Side-chain changes in an antibody Fv against a T cell receptor variable domain

The target is human T cell receptor alpha variable 29/delta variable 5: QQKNDDQQVKQNSPSLSVQEGRISILNCDYTNSMFDYFLWYKKYPAEGPTFLISISSIKDKNEDGRFTVFLNKSAKHLSLHIVPSQPGDSAVYFCAAS

The starting antibody Fv, numbered sequentially along each chain, is: VH: QVQLVQSGAEVKKPGASVKVSCKAFGYDFTLGVFHWVRQAPGQGLEWVGWIIILSGETNYAQKFQGRVTMTRDTSISTAYMELSRLRSDDTAVYYCARKAFGRVKTDIWGQGTMVTVSS VL: DIQMTQSPSSVSASVGDRVTIACRASESIGNRLNWYQQRPGKAPQLLIYAASKLQSGVPSRFSGSGSGTDFTLTINSLQPEDFATYYCQQHYGLLSTFGGGTKLEIK

Here is the predicted structure of the unmutated complex.
Amino acid sequence: QQKNDDQQVKQNSPSLSVQEGRISILNCDYTNSMFDYFLWYKKYPAEGPTFLISISSIKDKNEDGRFTVFLNKSAKHLSLHIVPSQPGDSAVYFCAAS
Amino acid sequence: QVQLVQSGAEVKKPGASVKVSCKAFGYDFTLGVFHWVRQAPGQGLEWVGWIIILSGETNYAQKFQGRVTMTRDTSISTAYMELSRLRSDDTAVYYCARKAFGRVKTDIWGQGTMVTVSS
Amino acid sequence: DIQMTQSPSSVSASVGDRVTIACRASESIGNRLNWYQQRPGKAPQLLIYAASKLQSGVPSRFSGSGSGTDFTLTINSLQPEDFATYYCQQHYGLLSTFGGGTKLEIK
Repeated sequence: QQKNDDQQVKQNSPSLSVQEGRISILNCDYTNSMFDYFLWYKKYPAEGPTFLISISSIKDKNEDGRFTVFLNKSAKHLSLHIVPSQPGDSAVYFCAAS
Repeated sequence: QVQLVQSGAEVKKPGASVKVSCKAFGYDFTLGVFHWVRQAPGQGLEWVGWIIILSGETNYAQKFQGRVTMTRDTSISTAYMELSRLRSDDTAVYYCARKAFGRVKTDIWGQGTMVTVSS
Repeated sequence: DIQMTQSPSSVSASVGDRVTIACRASESIGNRLNWYQQRPGKAPQLLIYAASKLQSGVPSRFSGSGSGTDFTLTINSLQPEDFATYYCQQHYGLLSTFGGGTKLEIK
């Protein structure tokens, strides 16, 4: 878990191991209502980050292919749904806010 | 330490284009938002737009739509702003600035690049 | 785009004075407001974020307040090094705008 003055984003389950054809859901909480932009990215070992999907604070849902991001501003909660899951989706996932 | 170094001053004629670079040192370039801000001589600050380095997504102030393009090259940790169809009122110092992901208070600025547009 | 109206455009004050600078947004921006200090020939430096929170290393004589549409920056016990121009900046949603600036001159 990252330590900093803000401690603004906490992710509940960073690793995803999937069963093909199912729905995978990843969750992330943040603490600061000032964040206006949110995204999900993943990493494979020894590779740089791969962007997946983003959402601005003026929306509560964004969908791009198999990925859907949901933003609940009152709960300060962000989720990523992968529908359907594929074997290549097994990775470490990260949420970020700005 | 953490630093943004911008390209040198440019002199351009009306109708030309300019591309200003902003090279990042001392942190992971991909995990941030880069803003571009300009300031005409003797005037206030004017926001031009931002780019999300990881995704390449951009947003521009309305007055610059259609004339500005922001890009990046992650292999050399460099962000770019290109402004086309230059006019004399585009004469300004152009700054890049970075806000890291997960932080609401960190703010690092480049030294500025003077762009002069004159006939 | 959300417009930011900043006042006054300039102010002259003495060391030790209290100075207040105002910004008004054309629509509610919550607390998504920053204050910057800019010295001549230098890039702007962040003073206040989230309307009221001090950036690391900024003296406690600086404070910010307000929410929604009306915001203030206050400098208590003005010091010689506070000679600069001050800007507010809104960053609500996907866009940003600056106020017109307030030039602070020390007598």

All structures and binding outcomes here are computed predictions, not measurements.

Predicted summary for heavy K99N/G102D: a setback. In CDR-H3, heavy K99 only grazes target S98, whereas asparagine hydrogen-bonds to it. Heavy D102 keeps glycine's backbone bond with target A97, adds another bond to that backbone and rests against target V9. However, heavy L54 loses its packing with target F51, as does light R32 with target M34 and D36. These losses, or the loop's more negative charge, may outweigh the gains. The starting sequence remains the working design.

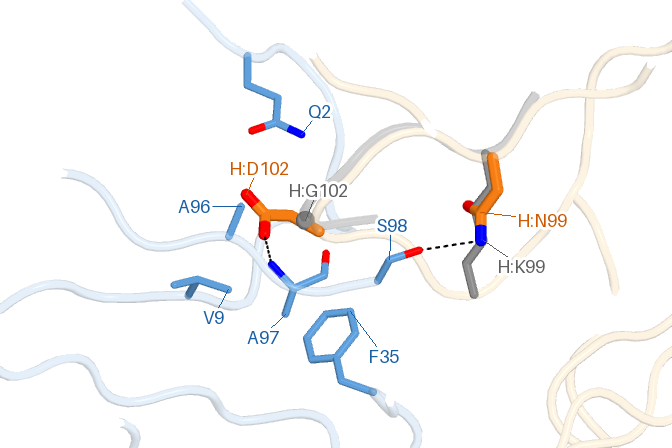
Heavy K99N/G102D, with old side chains gray and new ones orange, near target V9, A97 and S98 in blue. In every panel, a dashed line is a polar contact in that particular model; the description keeps to bonds found in a majority of the models.

Expected consequence of heavy T30Y/K105Y with light L94S: preserved binding. Heavy Y30 in CDR-H1 settles against target P49, while heavy position 105 trades a salt bridge with target D5 for a hydrogen bond to target Q7. In CDR-L3, light S94 gives up leucine's packing against target S56. Gains and losses seem to cancel, and the changes are dropped.

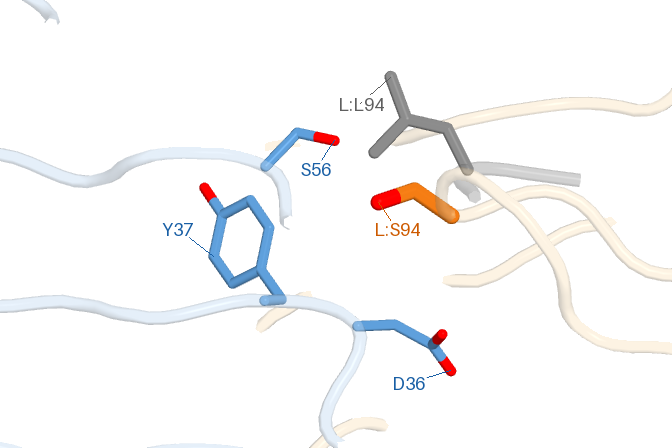
Light L94S beside target D36, Y37 and S56.

With heavy G102N and light H91F, predicted affinity rises above that of the working design. Heavy N102 makes the same contacts with target V9 and A97 as aspartate did, without the charge. Light F91 loses histidine's hydrogen bond to target D36, but the light G93 backbone supplies one. A neutral amide may suit the exposed backbone beside a hydrophobic valine, although neither change is tested alone. Both enter the working design.

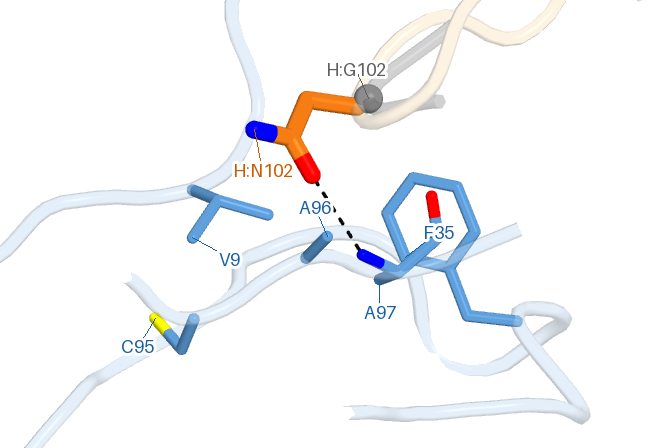
Heavy G102N beside target V9, A96 and A97.

The modelled effect of heavy S55L/N102F with light N31D on binding is strongly detrimental. Beforehand, heavy S55 in CDR-H2 lies against target F51, heavy N102 bonds to target A97, and light N31 in CDR-L1 skims target N32 and M34. The variant cannot be placed reliably on the target, so its contacts are unknown. Crowding by the larger side chains is one possible cause, and the variant is discarded.

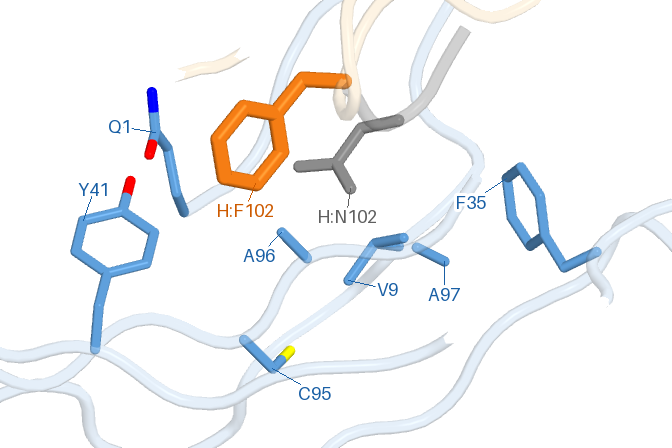
Heavy N102F with target V9, F35 and A97.

Predicted summary for heavy R103S/V104I with light Y92V: a slight improvement. Heavy I104 extends valine's contact with target F35 to target N32 and M34. Heavy S103 gives up packing against target D6, and light V92 against target M34, while heavy W50 gains target Y37. Broader hydrophobic cover from CDR-H3 may contribute, and all three changes are kept.

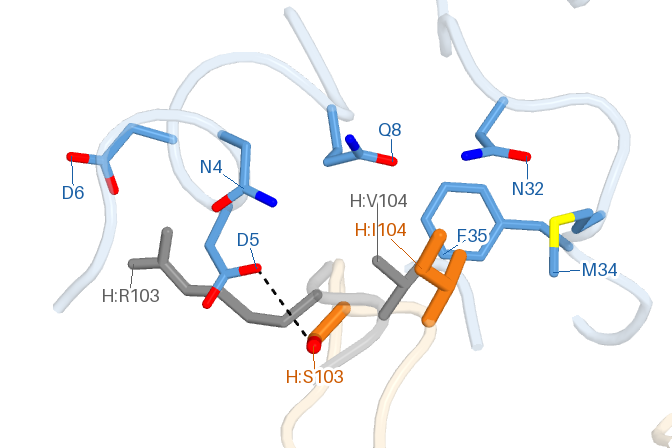
Heavy R103S/V104I near target D6, N32, M34 and F35.

Expected consequence of heavy T30I/A100L/I104V with light N31K: essentially unchanged binding. Heavy I30 gains packing against target P49, but heavy V104 retreats to target F35 alone and light K31 loosens the contact with target M34. Heavy position 100 finds no lasting partner as either alanine or leucine. The exchange appears even, and the working design stands.

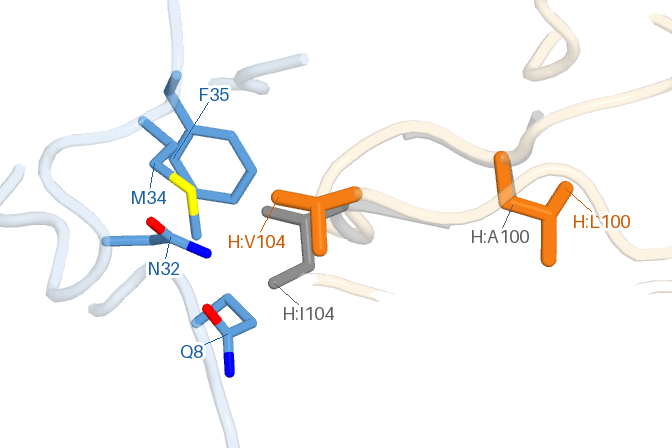
Heavy A100L/I104V with target N32, M34 and F35.

The computed affinity of the variant with heavy L31F/E57D and light R32K stays about level with the working design. Heavy F31 keeps target Y41 but loses target P49. Heavy D57, though shorter than glutamate, still hydrogen-bonds to target Y37 and S54. Light K32 retains the salt bridge with target D36 while losing arginine's bond to the target S33 backbone. The conserved charges may explain the tolerance. None of the changes is adopted here.

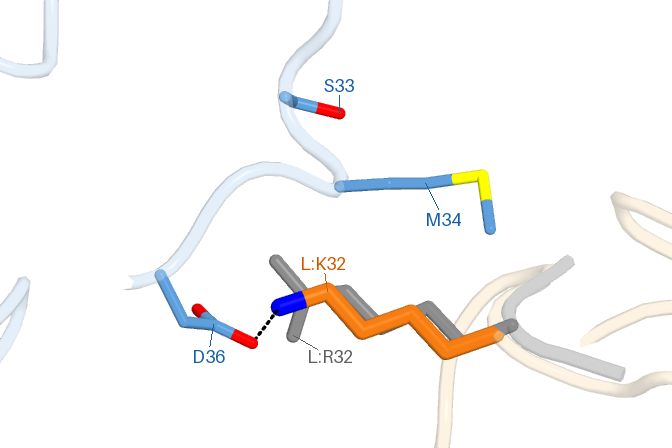
Light R32K beside target S33, M34 and D36.

The modelled effect of heavy T30I/L54I on binding is neutral. Heavy I30 again closes on target P49, and heavy I54 covers target Y41, P49 and F51 as leucine does. Elsewhere, CDR-H3 gains bonds to target N4 and Q7, while heavy E57 loses its bond to target S54. These shifts plausibly balance, and the variant is set aside.

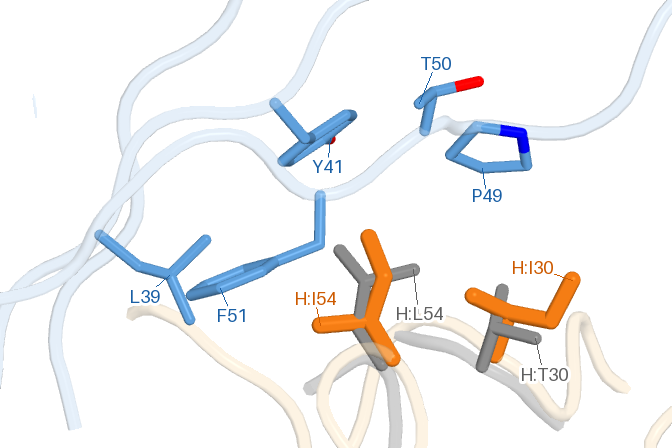
Heavy T30I/L54I near target Y41, P49 and F51.

Predicted summary for heavy W50Y/I52T/N102H: a setback. Heavy Y50 loses tryptophan's contact with target Y37, and heavy T52 still meets that ring but offers less hydrophobic surface. Heavy H102 lies against target V9, A96 and A97 and keeps the backbone pairing, yet lacks asparagine's extra hydrogen bond. Either the thinner packing or the missing bond could be responsible. The working design is unchanged.

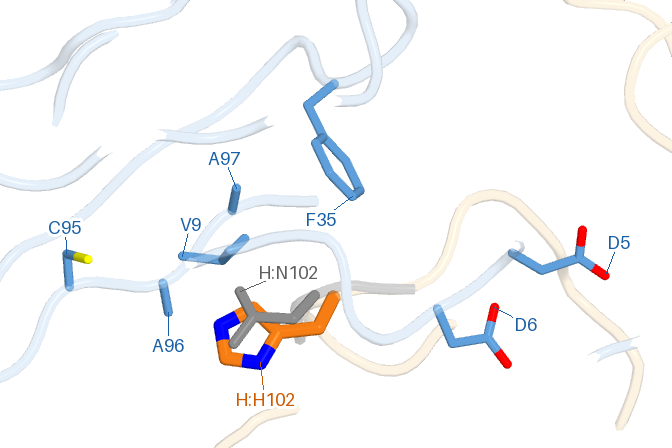
Heavy N102H beside target V9, A96 and A97.

Expected consequence of heavy E57D/F101L/I104V with light R32K: slightly strengthened binding. Heavy D57 preserves the bonds to target Y37 and S54, and light K32 keeps the bridge to target D36 without the bond to target S33. Heavy L101 holds target A96 but releases target L39, and heavy V104 holds target M34 and F35 but releases target N32. Heavy S55 gains a bond to target Y37, and heavy N102 reaches target A96. The contacts do not clearly explain the gain. All four changes are carried forward.

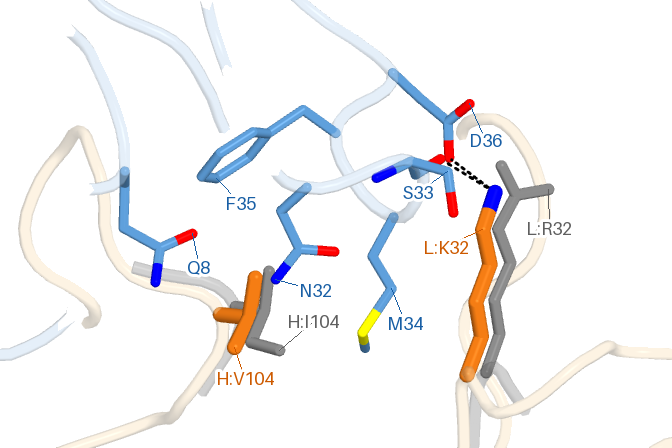
Heavy I104V and light R32K around target M34, F35 and D36.

The heavy V33T/L54I/L101V variant's predicted affinity sinks far below that of the working design. Heavy T33 gains a hydrogen bond to target S98, heavy I54 shifts from target F51 to target L39, and heavy V101 still touches target A96. Heavy D57 loses its bond to target S54, and heavy N102 its packing against target A96. Since heavy L54I was tolerated earlier, suspicion falls on the short, branched valine or the polar threonine, though neither is isolated. The variant is discarded.

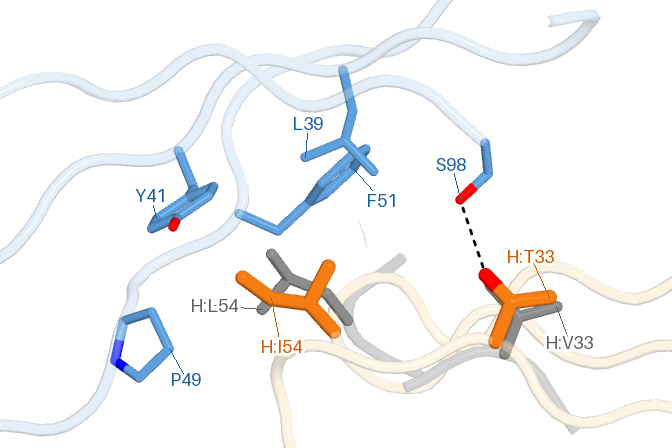
Heavy V33T/L54I near target L39, Y41, F51 and S98.

The modelled effect of heavy V104L with light G93K on binding is neutral. Heavy L104 keeps target F35 but loses target M34. Light K93 bonds to target D36 through its backbone, where glycine made only glancing contact, while light K32 loses its salt bridge to that aspartate. One polar contact may partly replace the other. Neither change is kept.

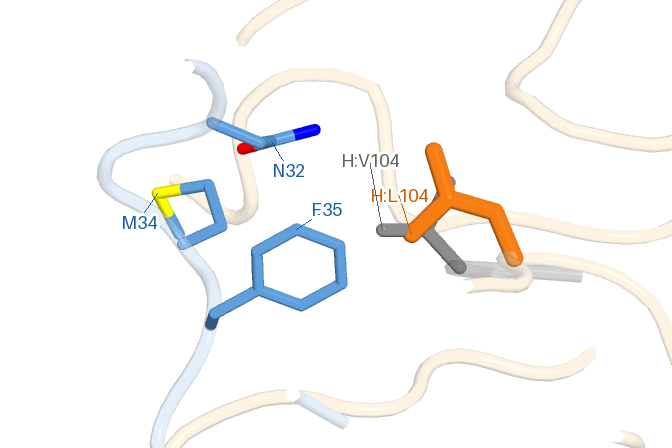
Heavy V104L beside target N32, M34 and F35.

Predicted summary for heavy T30I/L31F/S55A: a slight improvement. Heavy I30 packs against target P49, and heavy F31 spreads from leucine's target Y41 contact to target Q1, Q2 and P49. Heavy A55 gives up serine's bond to target Y37 but stays against target F51, and heavy L101 reaches target L39. Both CDR-H1 changes appeared earlier in neutral variants, so any benefit from them probably depends on their surroundings. All three join the working design.

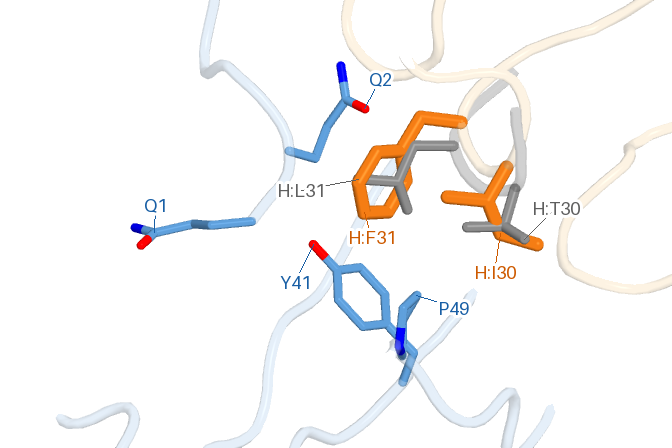
Heavy T30I/L31F near target Q1, Q2, Y41 and P49.

Expected consequence of heavy F31L with light N31F/A50Y: weakened binding. Heavy L31 retains only target Y41, and heavy L54 and L101 both leave target L39. The new light-chain rings keep contact with target M34, and light Y50 in CDR-L2 adds packing and a hydrogen bond with target N32. This apparently fails to repay the lost heavy-chain packing, and the working design stands.

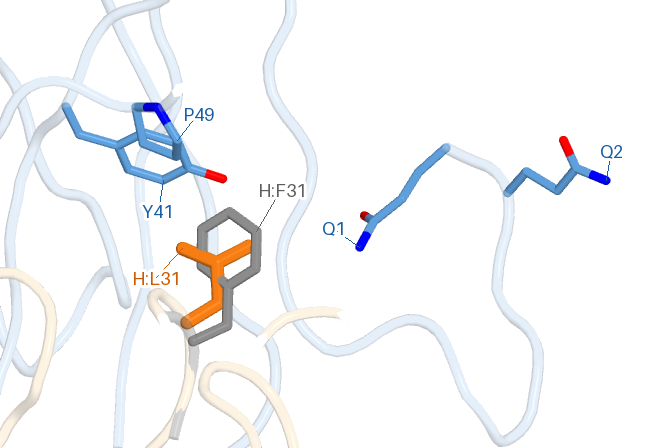
Heavy F31L near target Q1, Q2, Y41 and P49.

With heavy A55M/A100F and light N31L/G93V, computed affinity falls far below that of the working design. Heavy M55 reaches beyond target F51 to target Y37 and S54, heavy F100 meets target K3, and light V93 adds target I58. Meanwhile light L31 slips from target M34, heavy W50 loses target Y37, and heavy L54 loses target L39 and F51. The added bulk may displace neighbours that already fit well. The changes are dropped.

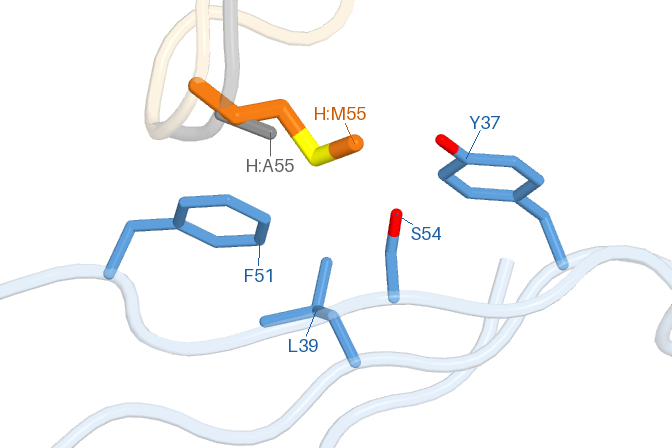
Heavy A55M beside target Y37, L39, F51 and S54.

The modelled effect of heavy F31L with light K32R/F91H on binding is slightly detrimental. Each change restores a starting residue. Light R32 regains its bond to the target S33 backbone, but light H91 only brushes target M34, where phenylalanine packed. Heavy L31 again keeps just target Y41, and heavy L54 and L101 again leave target L39. The repetition suggests, without proving, that the heavy F31 ring is useful. The working design is retained.

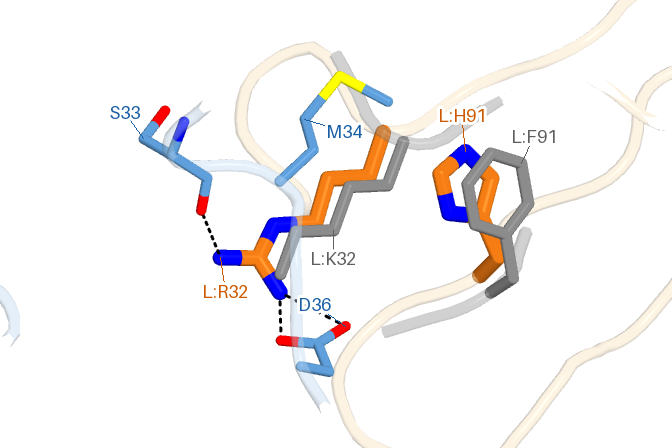
Light K32R/F91H beside target S33, M34 and D36.

Predicted summary for heavy I53P/A100S: a neutral change. Heavy position 53 has no persistent target contact before or after, and heavy S100 loses only a faint touch on target Q2. Their peripheral roles may explain the tolerance, despite some contacts shifting elsewhere. Neither change is adopted.

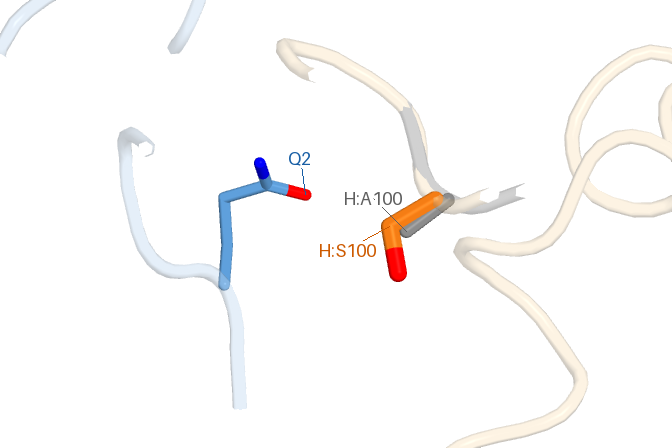
Heavy A100S with target Q2.

The best design carries heavy T30I/L31F/S55A/E57D/F101L/G102N/R103S and light R32K/H91F/Y92V. Its interface is confidently modelled, and it is predicted to bind far better than the start.

Its sequence is: VH: QVQLVQSGAEVKKPGASVKVSCKAFGYDFIFGVFHWVRQAPGQGLEWVGWIIILAGDTNYAQKFQGRVTMTRDTSISTAYMELSRLRSDDTAVYYCARKALNSVKTDIWGQGTMVTVSS VL: DIQMTQSPSSVSASVGDRVTIACRASESIGNKLNWYQQRPGKAPQLLIYAASKLQSGVPSRFSGSGSGTDFTLTINSLQPEDFATYYCQQFVGLLSTFGGGTKLEIK

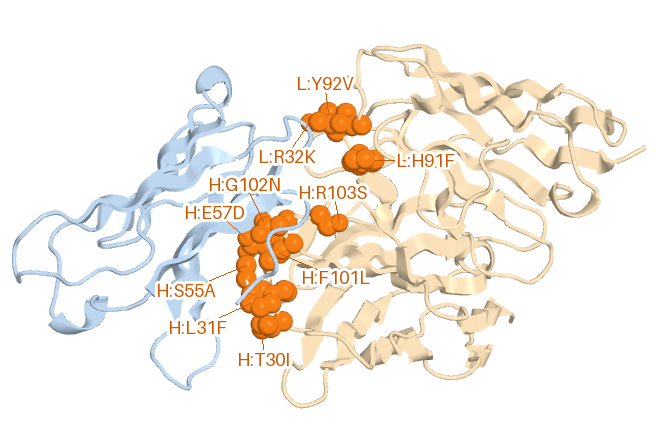
The whole final complex, with the target pale blue, the binder pale orange and side chains that differ from the start as orange spheres.

Against this target, the predictions favor hydrophobic cover over target Y37, L39, Y41, P49 and F51, supplied by heavy I30, F31, W50, I52 and L54. Beside these, they favor a small residue at heavy 55 and either acidic residue at heavy 57 to bond with target Y37 and S54. In CDR-H3, the preference is for leucine or phenylalanine at heavy 101, asparagine at heavy 102 to engage the target A97 backbone, and an aliphatic residue at heavy 104 against target F35. The favored light chain surrounds target M34 with N31, A50 and F91, and offers target D36 a lysine or arginine at light 32 and a backbone bond from light 93.

The predictions disfavor variants with bulk at heavy 55, smaller residues at heavy 50 and 52, valine at heavy 101, or an acidic or aromatic residue at heavy 102. Each of these comes with other changes, so individual blame is an inference. Overall, they favor keeping the established hydrophobic packing over adding new contacts at its expense.